The target is a bacterial SMI1/KNR4 family protein.

Target sequence: MNKVELKQLLISSGVPKDLFSLDGGLPNESLCLNNADGIWEVYYSERGMKSQLQKFTSEEEACNYFYKNVLELLS

Starting nanobody, numbered sequentially rather than by an antibody scheme: DVQLVESGGGLVQPGGSLRLSCAASGFTFSDYALGWFRQAPGKEREFIGAITSKRGLTFYAVSEKGRFTISRDNSKNTLYLQMNSLRPEDTAVYYCAAGRRLSGKPEGYYYWGQGTLVTVSS

Here is the predicted structure of the unmutated complex.
Amino acid sequence: MNKVELKQLLISSGVPKDLFSLDGGLPNESLCLNNADGIWEVYYSERGMKSQLQKFTSEEEACNYFYKNVLELLS
Amino acid sequence: DVQLVESGGGLVQPGGSLRLSCAASGFTFSDYALGWFRQAPGKEREFIGAITSKRGLTFYAVSEKGRFTISRDNSKNTLYLQMNSLRPEDTAVYYCAAGRRLSGKPEGYYYWGQGTLVTVSS
Repeated sequence: MNKVELKQLLISSGVPKDLFSLDGGLPNESLCLNNADGIWEVYYSERGMKSQLQKFTSEEEACNYFYKNVLELLS
Repeated sequence: DVQLVESGGGLVQPGGSLRLSCAASGFTFSDYALGWFRQAPGKEREFIGAITSKRGLTFYAVSEKGRFTISRDNSKNTLYLQMNSLRPEDTAVYYCAAGRRLSGKPEGYYYWGQGTLVTVSS
């Protein structure tokens, strides 16, 4: 899936808005998706730091990985 | 038979505190995400917050940030809501709910309690 589809799926699934950021940054206790110069990043943001950082060259891979981790986090 | 039974509601003065309990039976409590919702007269059911099963992570509606605390005790099959600094606007019927994943939407939950009334009035 792409980023637009991911956002729609998160909203329709009732995922709390404070759980995630699709625009990177260092929000409190959130799963984050970012693109830095063509490299996609997925990480958990806590205490102003990135943790469990994973990098992808594909938007599709990054978005699929992001959604899988959201579902696990919400279990 | 699955049951969720809320208790601890009642009349409280503004600025007061109240602790709600939700006793669960008929399912493996530790496998479920649990949520609190409320419904004031004439309003839609509102998400308060929820707690996940695997990691015990809590998420709160922005409007309730800092006043309410959710916890669970898997040994007692009980979900709790600690409410502090209560306001007249908190007057509502409070519901607990259980589902496989945390959700901010009522549709994400399979089992519901019948609710407990909280009235905040001088």

Every structure and binding outcome described here comes from computation, not from experiment.

The first candidate carries R101Y, in the binder's CDR3 loop, and is predicted to bind far better than the start. Arginine rests against target L71 and L74; tyrosine keeps both contacts and also reaches target S75. An aromatic ring probably suits these nonpolar leucines better than a flexible, charged side chain does. This candidate becomes the incumbent, the design on which further substitutions are made and against which they are judged.

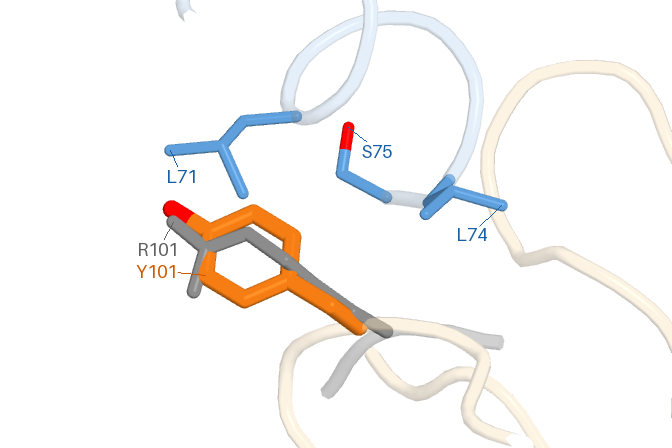
R101Y beside target L71, L74 and S75, with the old side chain gray, the new one orange and target residues blue. In every panel, a dashed line is a polar contact in that particular model; the text goes by what most predictions agree on, which may be fewer bonds.

Two positions along CDR3, S103G gives a candidate predicted to bind far worse. The serine hydrogen-bonds to the backbone of target S13, and with glycine the binder cannot be placed reliably. Glycine has no hydroxyl to make that bond, and it may also loosen the loop.

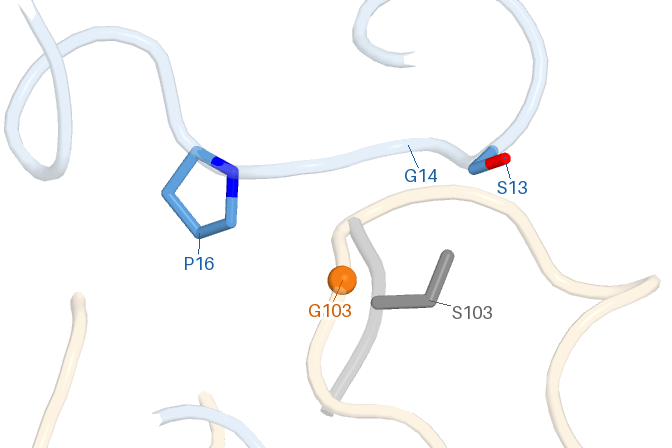
S103G overlaid on the incumbent's pose, with target S13, G14 and P16.

With Y101N, the nanobody is predicted to bind far worse. Tyrosine's contacts with target L71, L74 and S75 give way to an uncertain binding arrangement. Asparagine is short and polar, and presumably cannot cover the leucines as the ring does.

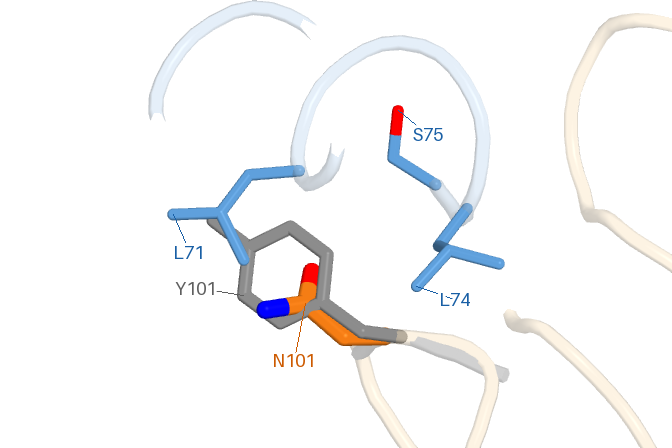
Y101N overlaid on the incumbent's pose, near target L71, L74 and S75.

The S103E candidate is predicted to bind much worse than the incumbent, and it yields no dependable model of the complex. Glutamate is longer than serine, negatively charged and normally unable to donate a side-chain hydrogen bond, so it is probably a poor partner for the backbone of target S13.

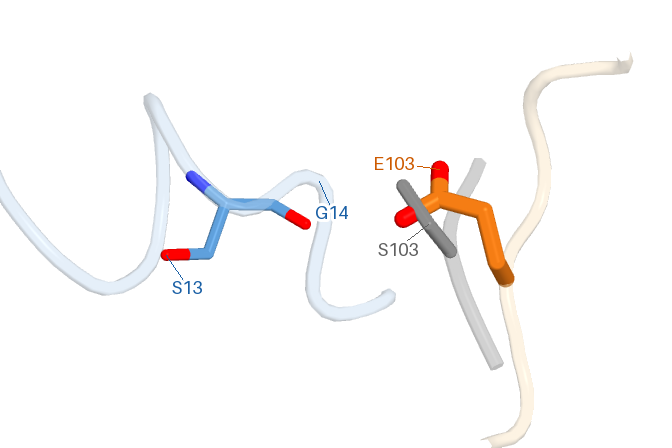
S103E beside target S13 and G14.

In CDR2, S53A produces a candidate predicted to bind better. Both serine and alanine make a backbone-to-backbone hydrogen bond with target S75, which needs no side-chain hydroxyl. That shows why alanine can be tolerated, but the contacts do not explain the gain. The incumbent now carries R101Y and S53A.

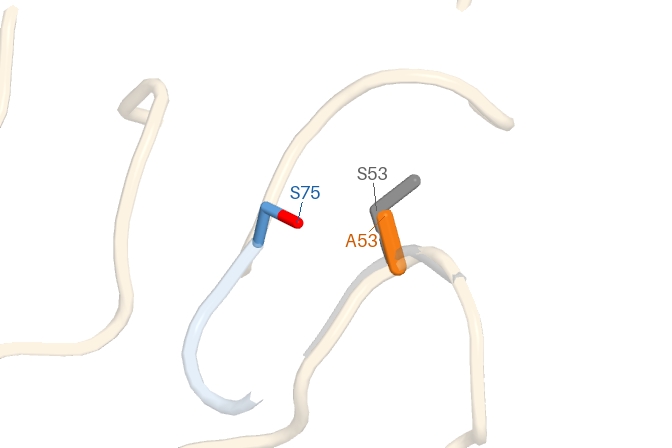
S53A next to target S75.

Next door in CDR2, K54L leaves the nanobody predicted to bind far worse. Lysine forms a salt bridge with target E72, lies against target S75 and shares a backbone hydrogen bond with it. With leucine, no convincing pose emerges. Leucine offers hydrocarbon but no positive charge, so the missing salt bridge is a likely cause.

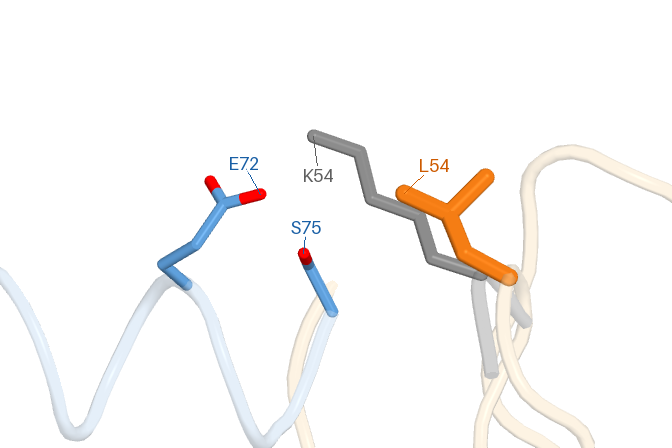
K54L overlaid on the incumbent's pose, with target E72 and S75.

A candidate with Y101T is predicted to bind worse. Threonine still touches target L74 but no longer reaches L71 or S75. Elsewhere, binder F59 gains contact with target L74, while binder K105 loses its hydrogen bond to the backbone of target I11. The smaller side chain seems to cover too little of the patch that tyrosine spans.

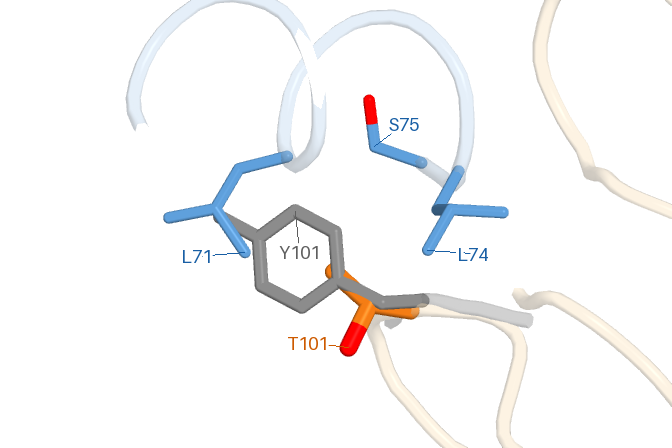
Y101T with target L71, L74 and S75.

The CDR2 substitution R55P gives a design predicted to bind far worse. Arginine leans on target L73 in the incumbent, whereas the proline candidate has no trustworthy placement. Proline shortens the side chain's reach and restricts the backbone, and either could disturb this loop.

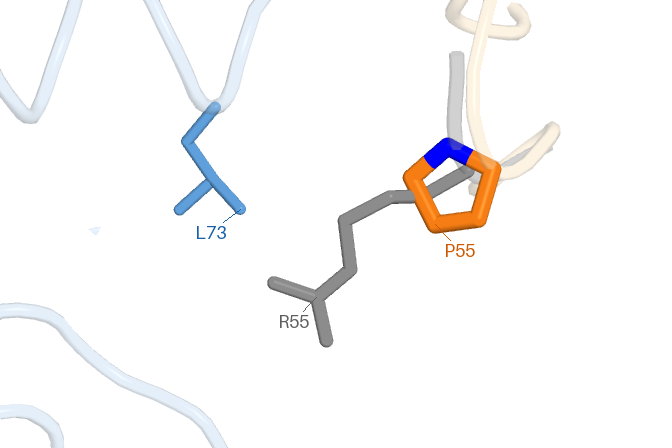
R55P overlaid on the incumbent's pose, beside target L73.

Carrying S103F, the binder is predicted to bind far worse. Phenylalanine cannot reproduce serine's hydrogen bond to the backbone of target S13, and the modelled complex becomes unreliable. Glycine, glutamate and phenylalanine differ greatly yet fare alike, which suggests that the small hydroxyl-bearing side chain is what matters.

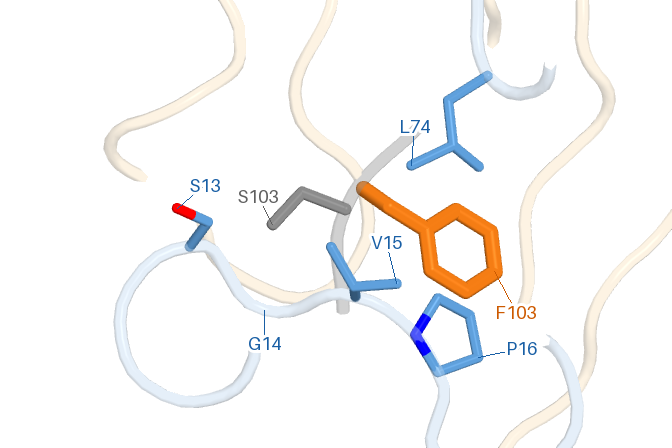
S103F among target S13, G14, V15, P16 and L74.

The R55F candidate is predicted to bind much worse. Phenylalanine might seem a natural replacement for arginine against target L73, but no credible pose results. Together with proline, this hints that arginine supplies more than nonpolar contact, perhaps flexibility or charge.

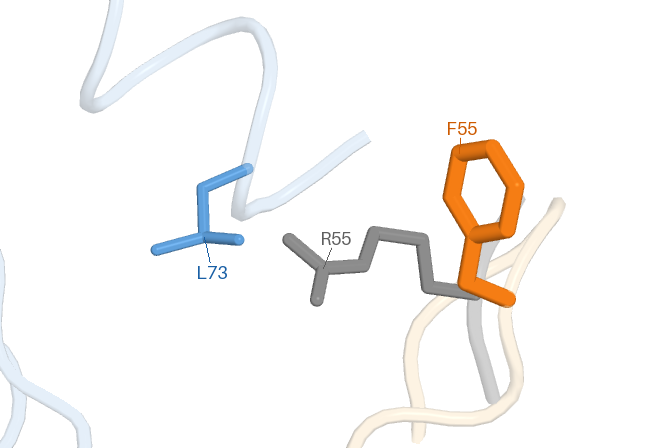
R55F overlaid on the incumbent's pose, beside target L73.

T52S removes a methyl group in CDR2, and the candidate is predicted to bind far worse. Serine touches target L74 just as threonine does, and binder F59 even adds a contact with target D18. The contacts do not account for so large a drop; the methyl may tighten the fit or help shape the loop.

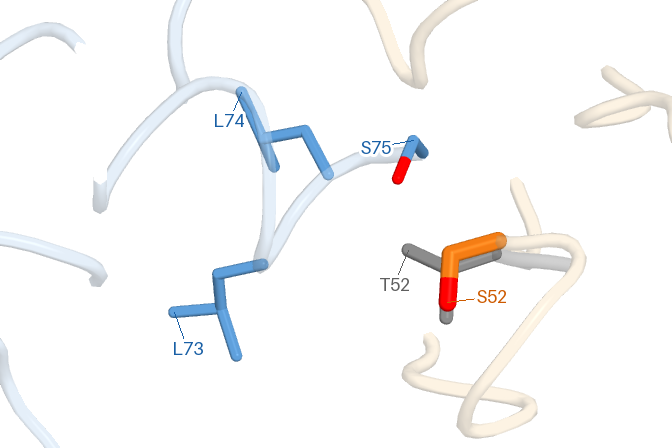
T52S near target L73, L74 and S75.

With T52V at the same position, the design is predicted to bind far worse. Valine has nearly threonine's shape and could in principle meet target L74, yet the binder's placement becomes uncertain. Since serine lacks the methyl and valine lacks the hydroxyl, the position appears to need both.

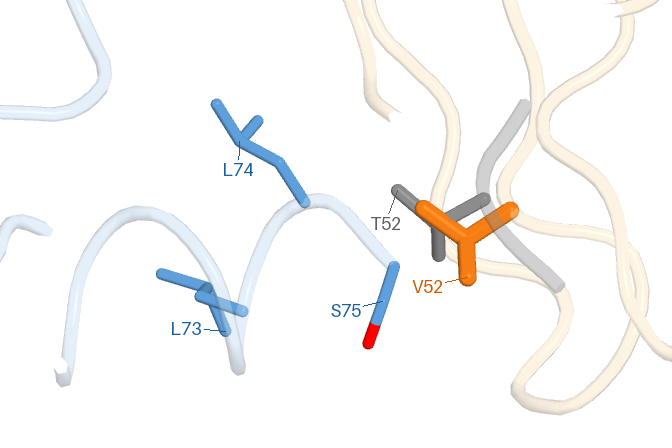
T52V overlaid on the incumbent's pose, near target L73, L74 and S75.

Back in CDR3, Y101D gives a candidate predicted to bind far worse. No reliable arrangement replaces tyrosine's contacts with target L71, L74 and S75. Aspartate removes the ring and would put a charge beside the leucines, where shedding its surrounding water is likely to be costly.

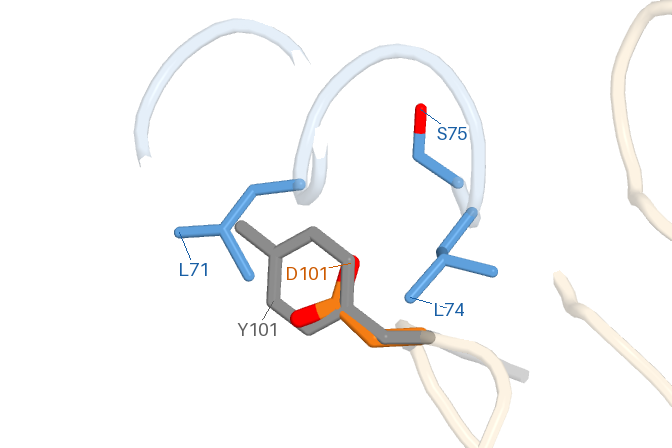
Y101D overlaid on the incumbent's pose, with target L71, L74 and S75.

When the neighbouring residue changes through L102S, the nanobody is predicted to bind far worse. Serine retains the backbone hydrogen bond with target L74 but loses leucine's packing against target P16 and L74. Binder F59 picks up contact with target L74, apparently without making up for the missing nonpolar bulk.

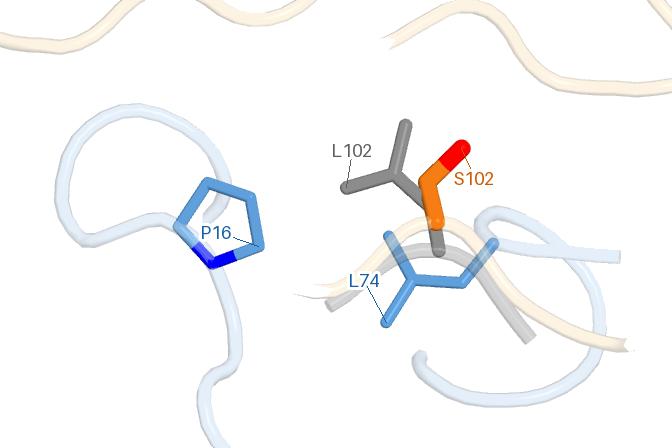
L102S with target P16 and L74.

The candidate bearing G104T, also in CDR3, is predicted to bind better. Glycine offers only a backbone hydrogen bond to target G14. Threonine keeps it, adds a side-chain hydrogen bond to the same residue's backbone, and nestles against target G14 and P16. These gains seem to outweigh the loss of the contacts that binder R55 and L57 made with target L73. G104T joins R101Y and S53A in the incumbent.

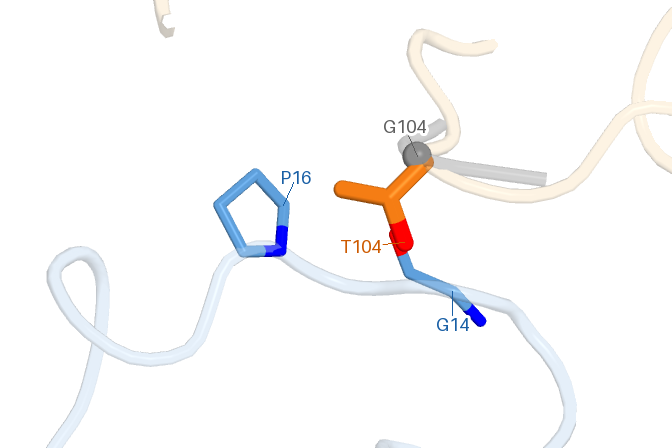
G104T beside target G14 and P16.

Against this incumbent, the K54T candidate is predicted to bind far worse. Lysine's salt bridge to target E72 and its contacts with target S75 disappear, and threonine finds no consistent partner. The binder shifts, and its T104 no longer packs against target G14. This suggests that the lysine helps hold the whole interface in position.

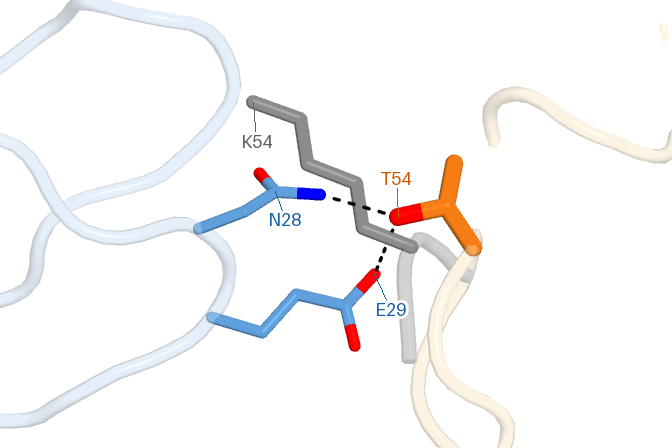
K54T with target N28 and E29, the earlier binder overlaid on the candidate's pose.

With K54Q, the design is predicted to bind much worse, and its pose is in doubt. Glutamine is fairly long and polar, but it cannot form a salt bridge with target E72. Leucine, threonine and glutamine all lack a positive charge, which is the simplest explanation for their shared outcome.

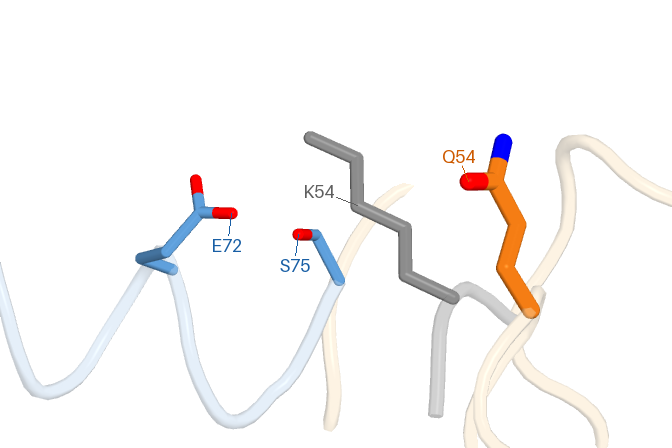
K54Q overlaid on the incumbent's pose, with target E72 and S75.

L102S, now made in the presence of T104, gives a candidate predicted to bind worse. As before, the backbone bond to target L74 survives, the packing against target P16 and L74 goes, and binder F59 gains contact with target L74. The penalty is milder this time, possibly because binder T104 also covers target P16.

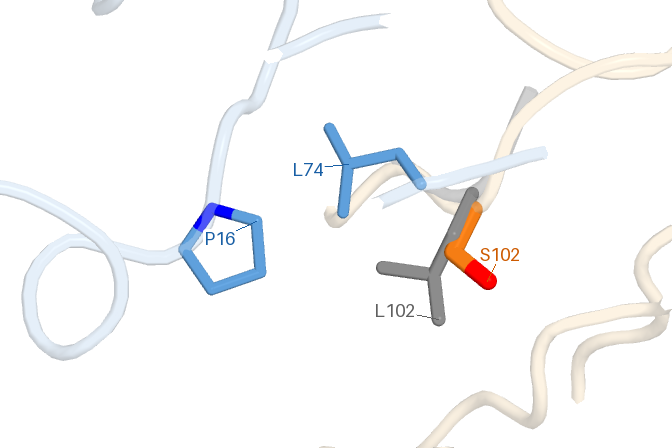
L102S in the T104 background, with target P16 and L74.

The best design overall combines S53A, R101Y and G104T. It is predicted to bind far better than the start, and its interface is modelled with confidence.

Final sequence: DVQLVESGGGLVQPGGSLRLSCAASGFTFSDYALGWFRQAPGKEREFIGAITAKRGLTFYAVSEKGRFTISRDNSKNTLYLQMNSLRPEDTAVYYCAAGRYLSTKPEGYYYWGQGTLVTVSS

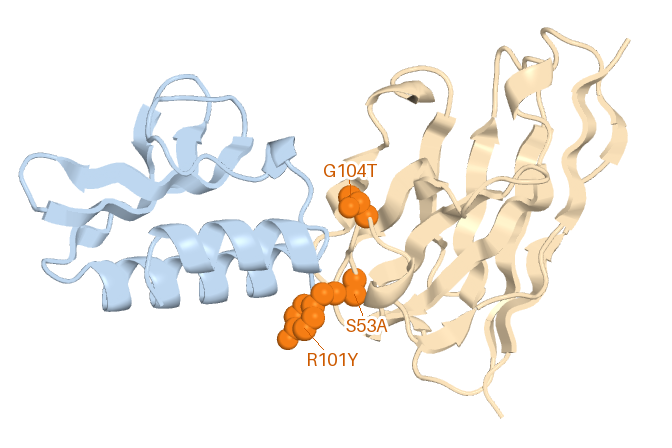
The final complex, with the target pale blue, the binder pale orange and the side chains changed by S53A, R101Y and G104T as orange spheres.

The predictions favor a binder that covers the target's nonpolar P16, L19, L71 and L74 while hydrogen-bonding to the backbone nearby. In CDR3, that means a broad aromatic side chain, Y101, over target L71 and L74, and a hydrophobic L102 against target P16 and L74. Small hydroxyl-bearing residues, S103 and T104, suit the backbone of the target loop at S13 and G14.

In CDR2, the predictions favor threonine at 52 against target L74, alanine over serine at 53, and a long, positively charged K54 for target E72. Binder R55 is best retained, although its contact with target L73 is absent from the final model and its role is unclear. Binder F59 lies against target P16 and L19, and binder K105 against target S12 and G14, but no candidate varies either.

The changes to avoid, on these predictions, are short polar or charged side chains at binder position 101, serine at 102, a neutral residue at 54, proline or phenylalanine at 55, and loss of the serine at 103. At 52, even close relatives of threonine are disfavored.